Client: My target is a DUF1934 domain-containing protein from Brevibacillus: MQEVQVELTSRHKMYDEWQEDTHQYLGCCTQKGSDWYLTYKEQMEGAGEVNTVWKFSQQSISLLRQGAIQTKQRFQKGETDRTTYHSPHGIFSMEINVYKMKRNDENERPSVIQISYQLWLNEQYAGDHEISLQISWQ

My starting minibinder is: MKKKKSMLIIEGKEFNLNNEETPFIEVFINQAVQKGEDEFQIKYPPYTIEAKRDEGGKVKLRLITEDKETPAKLKKYKKDNRLVFEIEAEE

Backbone model:
Amino acid sequence: MQEVQVELTSRHKMYDEWQEDTHQYLGCCTQKGSDWYLTYKEQMEGAGEVNTVWKFSQQSISLLRQGAIQTKQRFQKGETDRTTYHSPHGIFSMEINVYKMKRNDENERPSVIQISYQLWLNEQYAGDHEISLQISWQ
Amino acid sequence: MKKKKSMLIIEGKEFNLNNEETPFIEVFINQAVQKGEDEFQIKYPPYTIEAKRDEGGKVKLRLITEDKETPAKLKKYKKDNRLVFEIEAEE
Repeated sequence: MQEVQVELTSRHKMYDEWQEDTHQYLGCCTQKGSDWYLTYKEQMEGAGEVNTVWKFSQQSISLLRQGAIQTKQRFQKGETDRTTYHSPHGIFSMEINVYKMKRNDENERPSVIQISYQLWLNEQYAGDHEISLQISWQ
Repeated sequence: MKKKKSMLIIEGKEFNLNNEETPFIEVFINQAVQKGEDEFQIKYPPYTIEAKRDEGGKVKLRLITEDKETPAKLKKYKKDNRLVFEIEAEE
């Protein structure tokens, strides 16, 4: 288990406008076999704490969030994932179609993850989305 | 420089939206339910906003509080480079 700095940038495009947000976290990384796990805590304004776990596998990436937000998302290029998104404001069905995924490792450890996907919420198209996750190892 | 968040305004009360919440509000308000549930709700206490598709395929909004339910209208606009969703009861 190793302490890391995490920078998460999320972007989405709807109605021809990109919106972007960047967050920084202190996290922990651990390897189990060929899989890597990254954990950190998020603070949601007005809603409380979220415990976040990323799992980086050879061909897929999983995201688990528990707390003020509850969801399990699986990202795999060319695959459609269906799950639920629980928030203080309501529960939404979520469908994700990943069309681009890149992972760069440094010293055999995950360093940069980029995921591009189309999102549907309650069966309505909710735009193109991009996640960029940067992990800085000490 | 501080990042600007999208804004939800319900009957004059402001609710800051993080970037994660904005797509959900946009879907709820602008493109609600083409093929799914006939109605859908979001909660921003003391308000609940209901979107329901009528027989003509148009989404109708209702504003629900503890005491009453009223038809509602939506305005979507930009102010100071922020995307604003404003919901008000119809009279």

How does it sit?

Consultant: It has no reliably predicted placement on the target. All structures and binding effects here are computed estimates that would need testing at the bench.

Client: What's the likely effect of M1H in the binder?

Consultant: Likely a loss in binding. Neither version of this first residue gives a trustworthy pose, so contacts can't explain it.

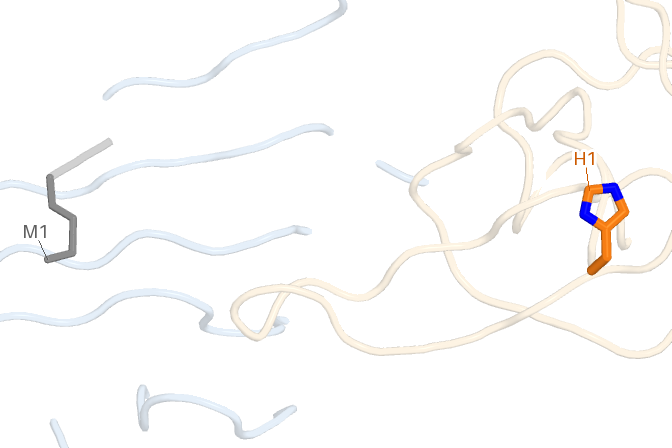
M1H, with the old binder overlaid on the new pose and no target residue nearby; close-ups show old side chains gray, new ones orange and target residues blue. Throughout, dashed lines are the polar contacts of just the one model drawn; only those that persist from model to model count as bonds in the text.

Client: Are Q34E, K43V and Y44A together worth it?

Consultant: Probably not; binding is predicted to fall. The first helix gains an acid and the third strand loses two long side chains, but placement stays uncertain.

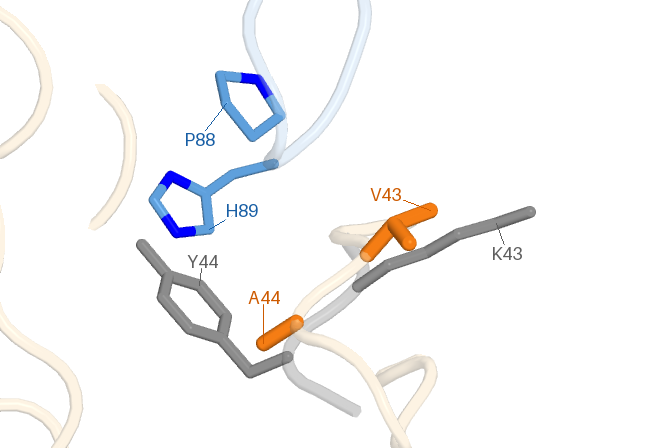
K43V and Y44A with target Pro88 and His89.

Client: I can only fund better binders. Does V27I, Q34V, G36V and K76P qualify?

Consultant: It doesn't; predicted binding goes down. Proline can disrupt a strand like the one holding position 76, but this mutant doesn't isolate a cause.

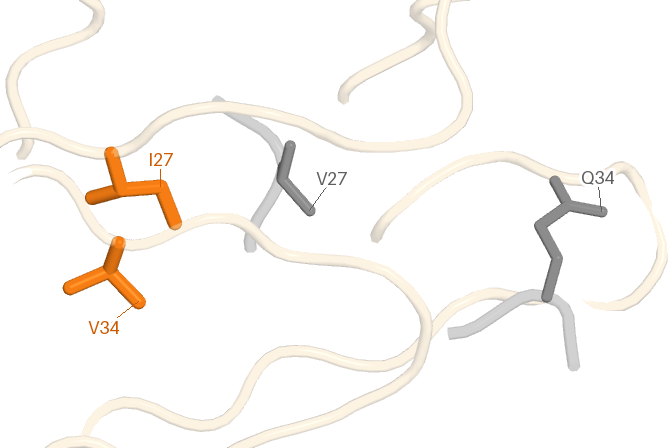
V27I and Q34V, with the old binder overlaid on the new pose and no target residue nearby.

Client: Would F40M make the complex more or less stable?

Consultant: About equally stable, by prediction. A flexible hydrophobic chain replaces a ring in the third strand, and the pose remains unresolved.

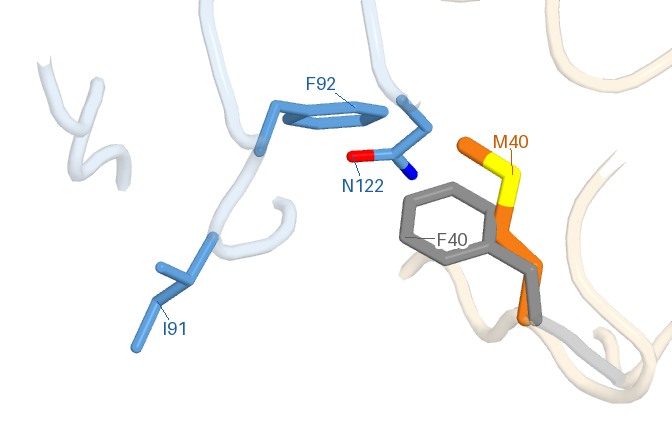
F40M with target Ile91, Phe92 and Asn122.

Client: Does F40I hold the target more firmly than the best design so far?

Consultant: No, less firmly in the prediction. Branched isoleucine may fit here less well than methionine or phenylalanine, though no dependable contacts show why.

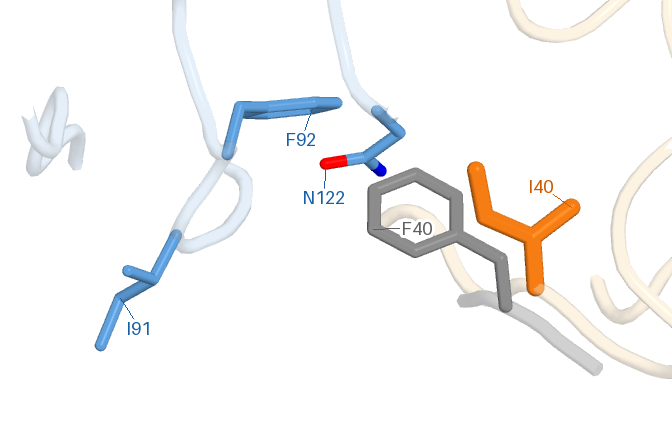
F40I with target Ile91, Phe92 and Asn122.

Client: What would N19T do?

Consultant: Likely no real change in binding. One small polar residue replaces another in the first helix without settling the pose. We keep the starting design.

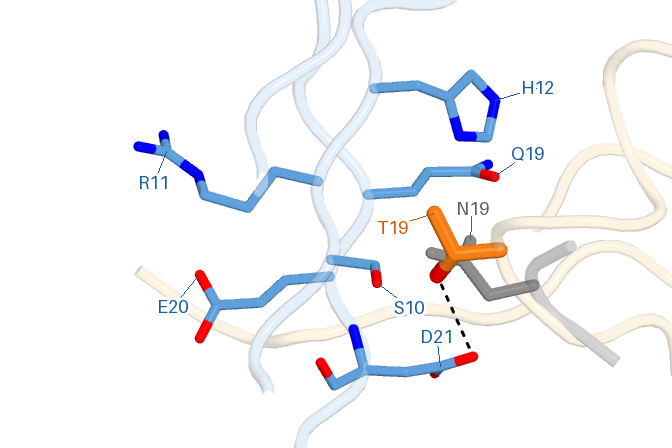
N19T with target Ser10, His12, Gln19 and Asp21.

Client: I'm considering N18W, P23H and I42N. Worth it?

Consultant: Probably not; weaker binding is expected. Loop, helix and strand change together, with no credible pose to explain the drop.

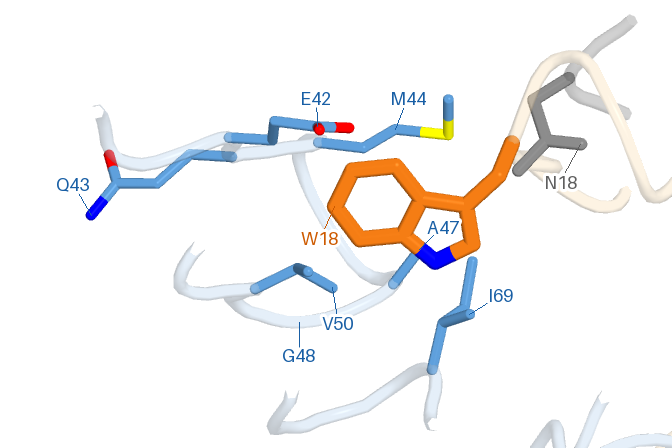
N18W, with the old binder overlaid on the new pose, near target Glu42, Met44 and Ile69.

Client: Does T22R earn a place in my budget?

Consultant: It does; predicted binding goes up, and a confident pose appears. From the first helix, binder Arg22 forms a salt bridge with target Asp21 and hydrogen-bonds to and packs against target Gln19. Its reach and positive charge, which threonine lacks, plausibly anchor the helix. We carry it forward.

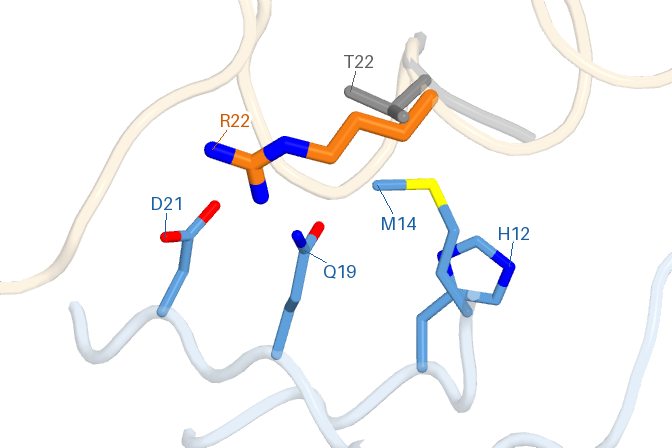
T22R with target His12, Met14, Gln19 and Asp21.

Client: Is the complex more or less stable with F85Q?

Consultant: Less stable, as modelled, and the pose becomes uncertain. Binder Phe85, in a late strand, has no consistent target contact, so its ring may instead support the binder's fold.

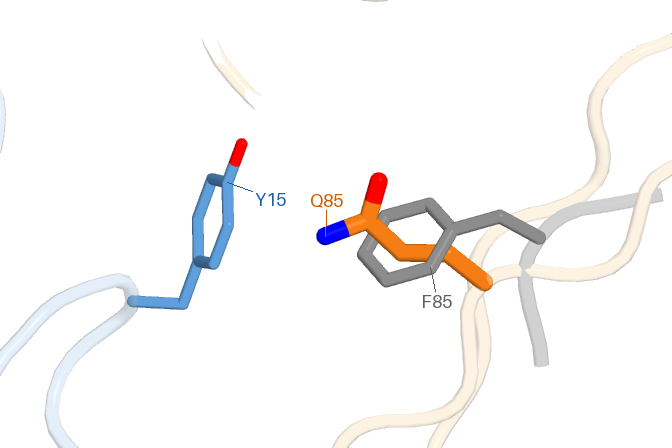
F85Q with target Tyr15.

Client: Does Q41I bind more firmly?

Consultant: No, less firmly by prediction. Binder Gln41, in the third strand, only grazes target His89, which hardly explains why the mutant loses its defined pose.

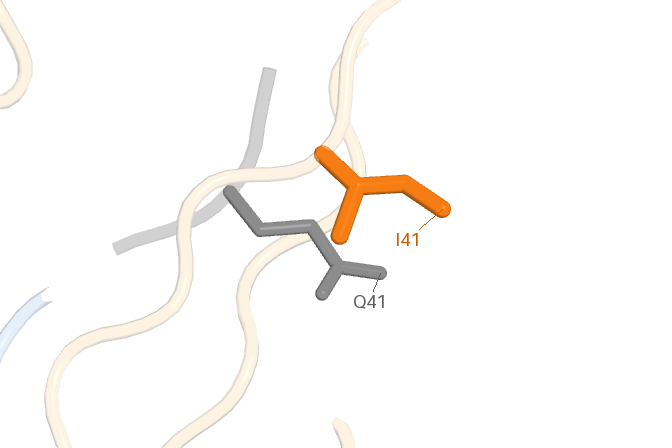
Q41I, overlaid on the earlier design's pose, with no target residue nearby.

Client: What should I expect from E20W, F24Y and V33H?

Consultant: Likely a large loss in binding, with no reliable pose left. Binder Glu20 forms a salt bridge with target Arg65 and a hydrogen bond with target Tyr85, and tryptophan can't supply that charge. Binder Phe24 nestles against target Tyr85, Phe92 and Leu121, where an added hydroxyl may be unwelcome. Binder Val33 merely brushes target Gln124. The blame can't be divided among these helix mutations.

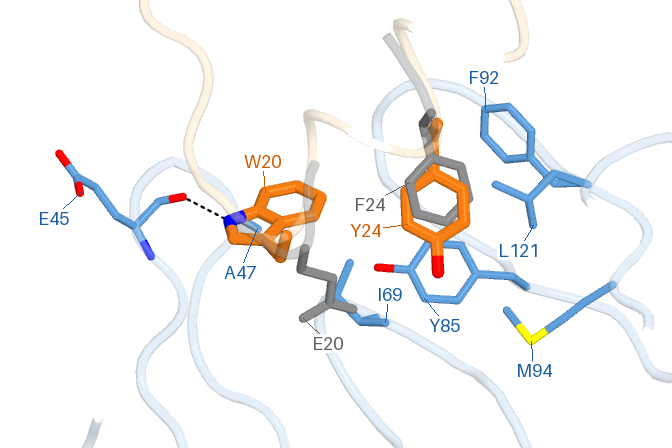
E20W and F24Y with target residues including Tyr85, Phe92 and Leu121.

Client: Is F24L alone worth making?

Consultant: Probably, yes; a gain in binding is predicted. Binder Leu24 keeps the ring's partners and adds target His89, suggesting a smaller hydrophobic group seats better. Elsewhere, binder Lys5 and Ser6 reach target Gln19, and Lys5 pairs with target Asp21, while contacts with target Asn122, Gln124 and His129 drop away. We keep it.

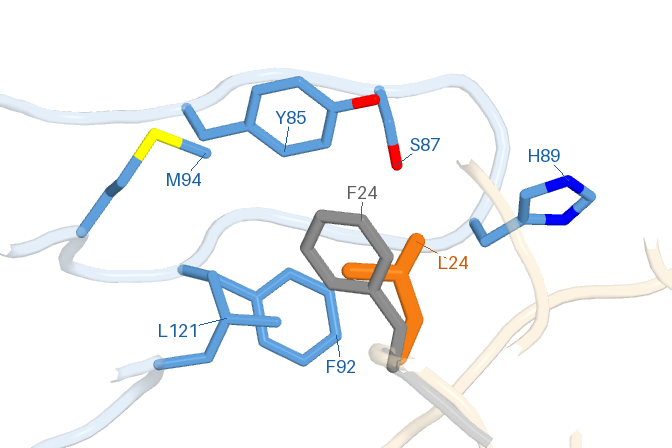
F24L with target Tyr85, His89, Phe92 and Leu121.

Client: Do K3N, N19L and P23I together make the cut?

Consultant: They do; computed binding rises. Binder Leu19 gives up asparagine's side-chain hydrogen bonds but lies against target Ser10, His12, Gln19 and Asp21, retaining the backbone bond to Asp21. Binder Ile23 keeps proline's contact with target His12 but loses target Leu119. Position 3 stays off the interface, and the Lys5 and Ser6 contacts vanish. Hydrophobic cover of these target strands, or a steadier helix, may help. All three stay.

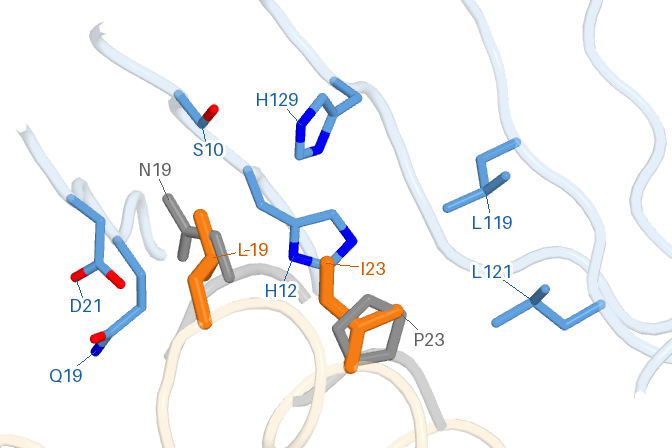
N19L and P23I with target Ser10, His12, Gln19, Asp21 and Leu119.

Client: How would L19Y, E21Y, V27D and K35Y affect the complex's stability?

Consultant: It's predicted to be far less stable, with no clear pose. Tyrosines displace binder Leu19 and Glu21, the latter a hydrogen-bond partner of target His89. Aspartate puts charge where binder Val27 meets target Leu121, Gln124 and Ala126, which is probably costly. Binder Lys35 only skims Gln124. Any of these could contribute.

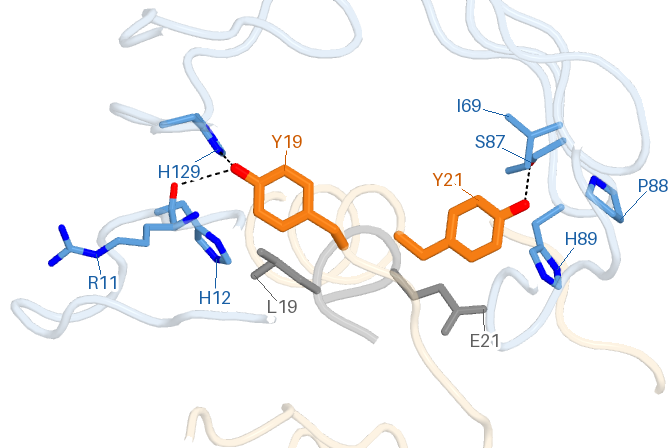
L19Y and E21Y with target residues including Arg11, His12 and His89.

Client: Do M1H, E14K, N30A and Y44F give a firmer hold than the best design so far?

Consultant: Yes, a firmer one is predicted. Binder His1 now touches target Asp21, and Ala30 meets target Gln124, whereas Asn30 met target Met14. Binder Phe44 still rests on target His89 without tyrosine's hydrogen bond, so that bond seems dispensable. Position 14 makes no lasting contact. All four go forward, including M1H, which fared worse alone in the starting design; its own contribution here is unknown.

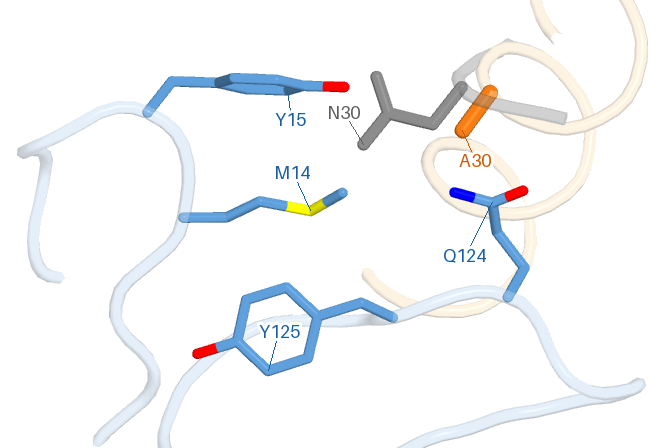
N30A with target Met14, Tyr15, Gln124 and Tyr125.

Client: What's the likely effect of L8I, Q34N and G36K?

Consultant: Likely a gain in binding. Binder Lys36, in the loop after the helix, hydrogen-bonds to the backbone of target Glu123, where glycine had no contact. The shorter Asn34 preserves the hydrogen bond to target Gln124, and Ile8 stays off the interface. Binder Glu21 also picks up target Met44. The lysine may secure this end of the helix, though it isn't tested alone. We keep the set.

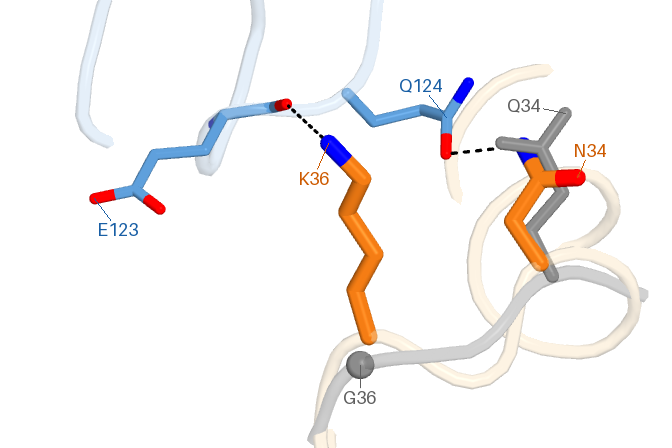
Q34N and G36K with target Glu123 and Gln124.

Client: Are I23T, L24Q and K36R worth trying?

Consultant: Probably not; binding is predicted to fall sharply. Yet binder Thr23 hydrogen-bonds to target His12, Gln24 to target Ser87, and Arg36 forms a salt bridge with target Glu123. Meanwhile, position 24 loses its packing against target Tyr85 and His89, and binder Val27 loses target Ala126. I infer that the polar bonds don't repay the lost hydrophobic fit.

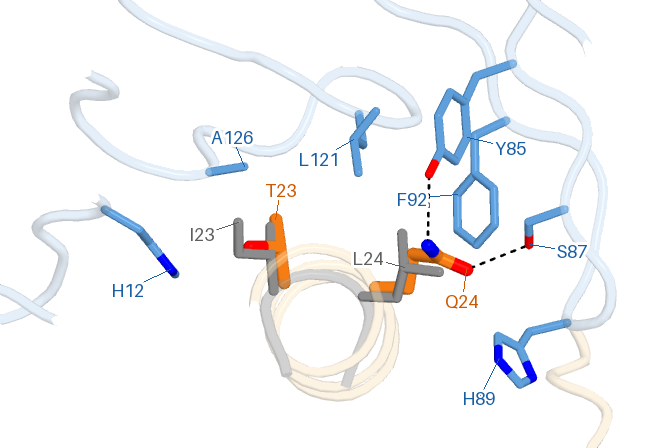
L24Q and I23T with target His12, Tyr85, Ser87, His89 and Phe92.

Client: Does E26D qualify for funding?

Consultant: It doesn't; predicted binding is flat. The shorter acid on the helix still touches target Met14 and adds target Tyr15, while binder Glu21 loses target Met44. These shifts may cancel, and Glu26 stays.

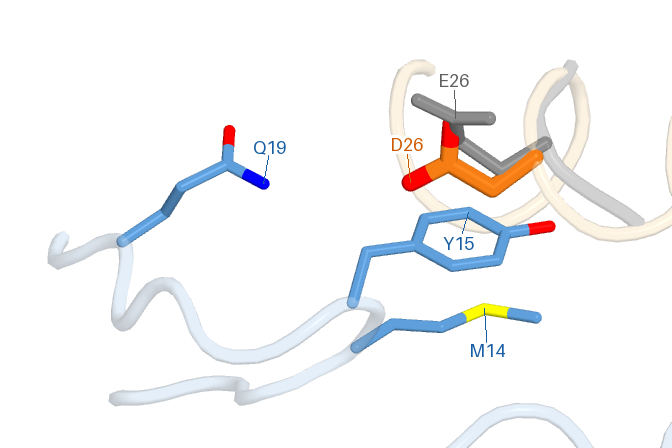
E26D with target Met14, Tyr15 and Gln19.

Client: Which design is best overall?

Consultant: The one completed by L8I, Q34N and G36K, with a confident interface and far better predicted binding than the start: HKNKKSMIIIEGKKFNLNLEERILIEVFIAQAVNKKEDEFQIKFPPYTIEAKRDEGGKVKLRLITEDKETPAKLKKYKKDNRLVFEIEAEE

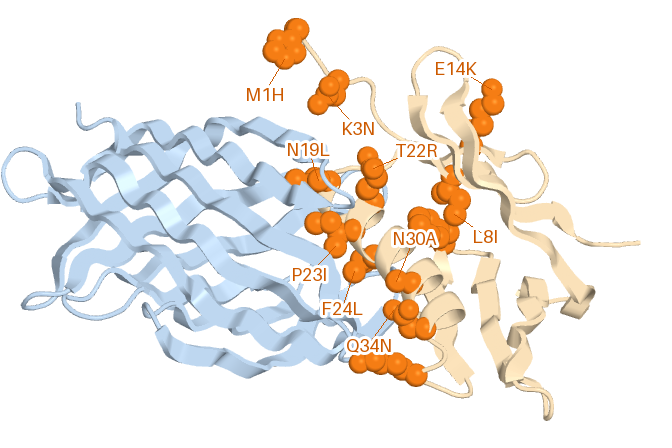
The final complex, with the target pale blue, the binder pale orange and side chains that differ from the start as orange spheres.

Client: So what does this target want from a binder?

Consultant: The predictions favor a helix laid across its strands, with hydrophobic side chains at the center: binder Leu19 and Ile23 against target His12, Leu24 against target Tyr85, His89 and Phe92, and Val27 against target Leu121 and Ala126.

Around those, they favor arginine at binder position 22, near target Gln19 and Asp21, although its salt bridge doesn't persist in the final design. Acids fit at 20, for target Arg65 and Tyr85 despite nearby target Glu42, and at 21, for target His89. Binder Asn34 and Lys36 offer hydrogen bonds to target Gln124 and the Glu123 backbone, while Lys43's backbone and Phe44's ring hold His89.

They disfavor losing binder Phe85 or putting isoleucine at 40 or 41. On evidence from combined mutations only, they also disfavor polar residues at 23, 24 and 27 and bulky aromatics at 19 to 21.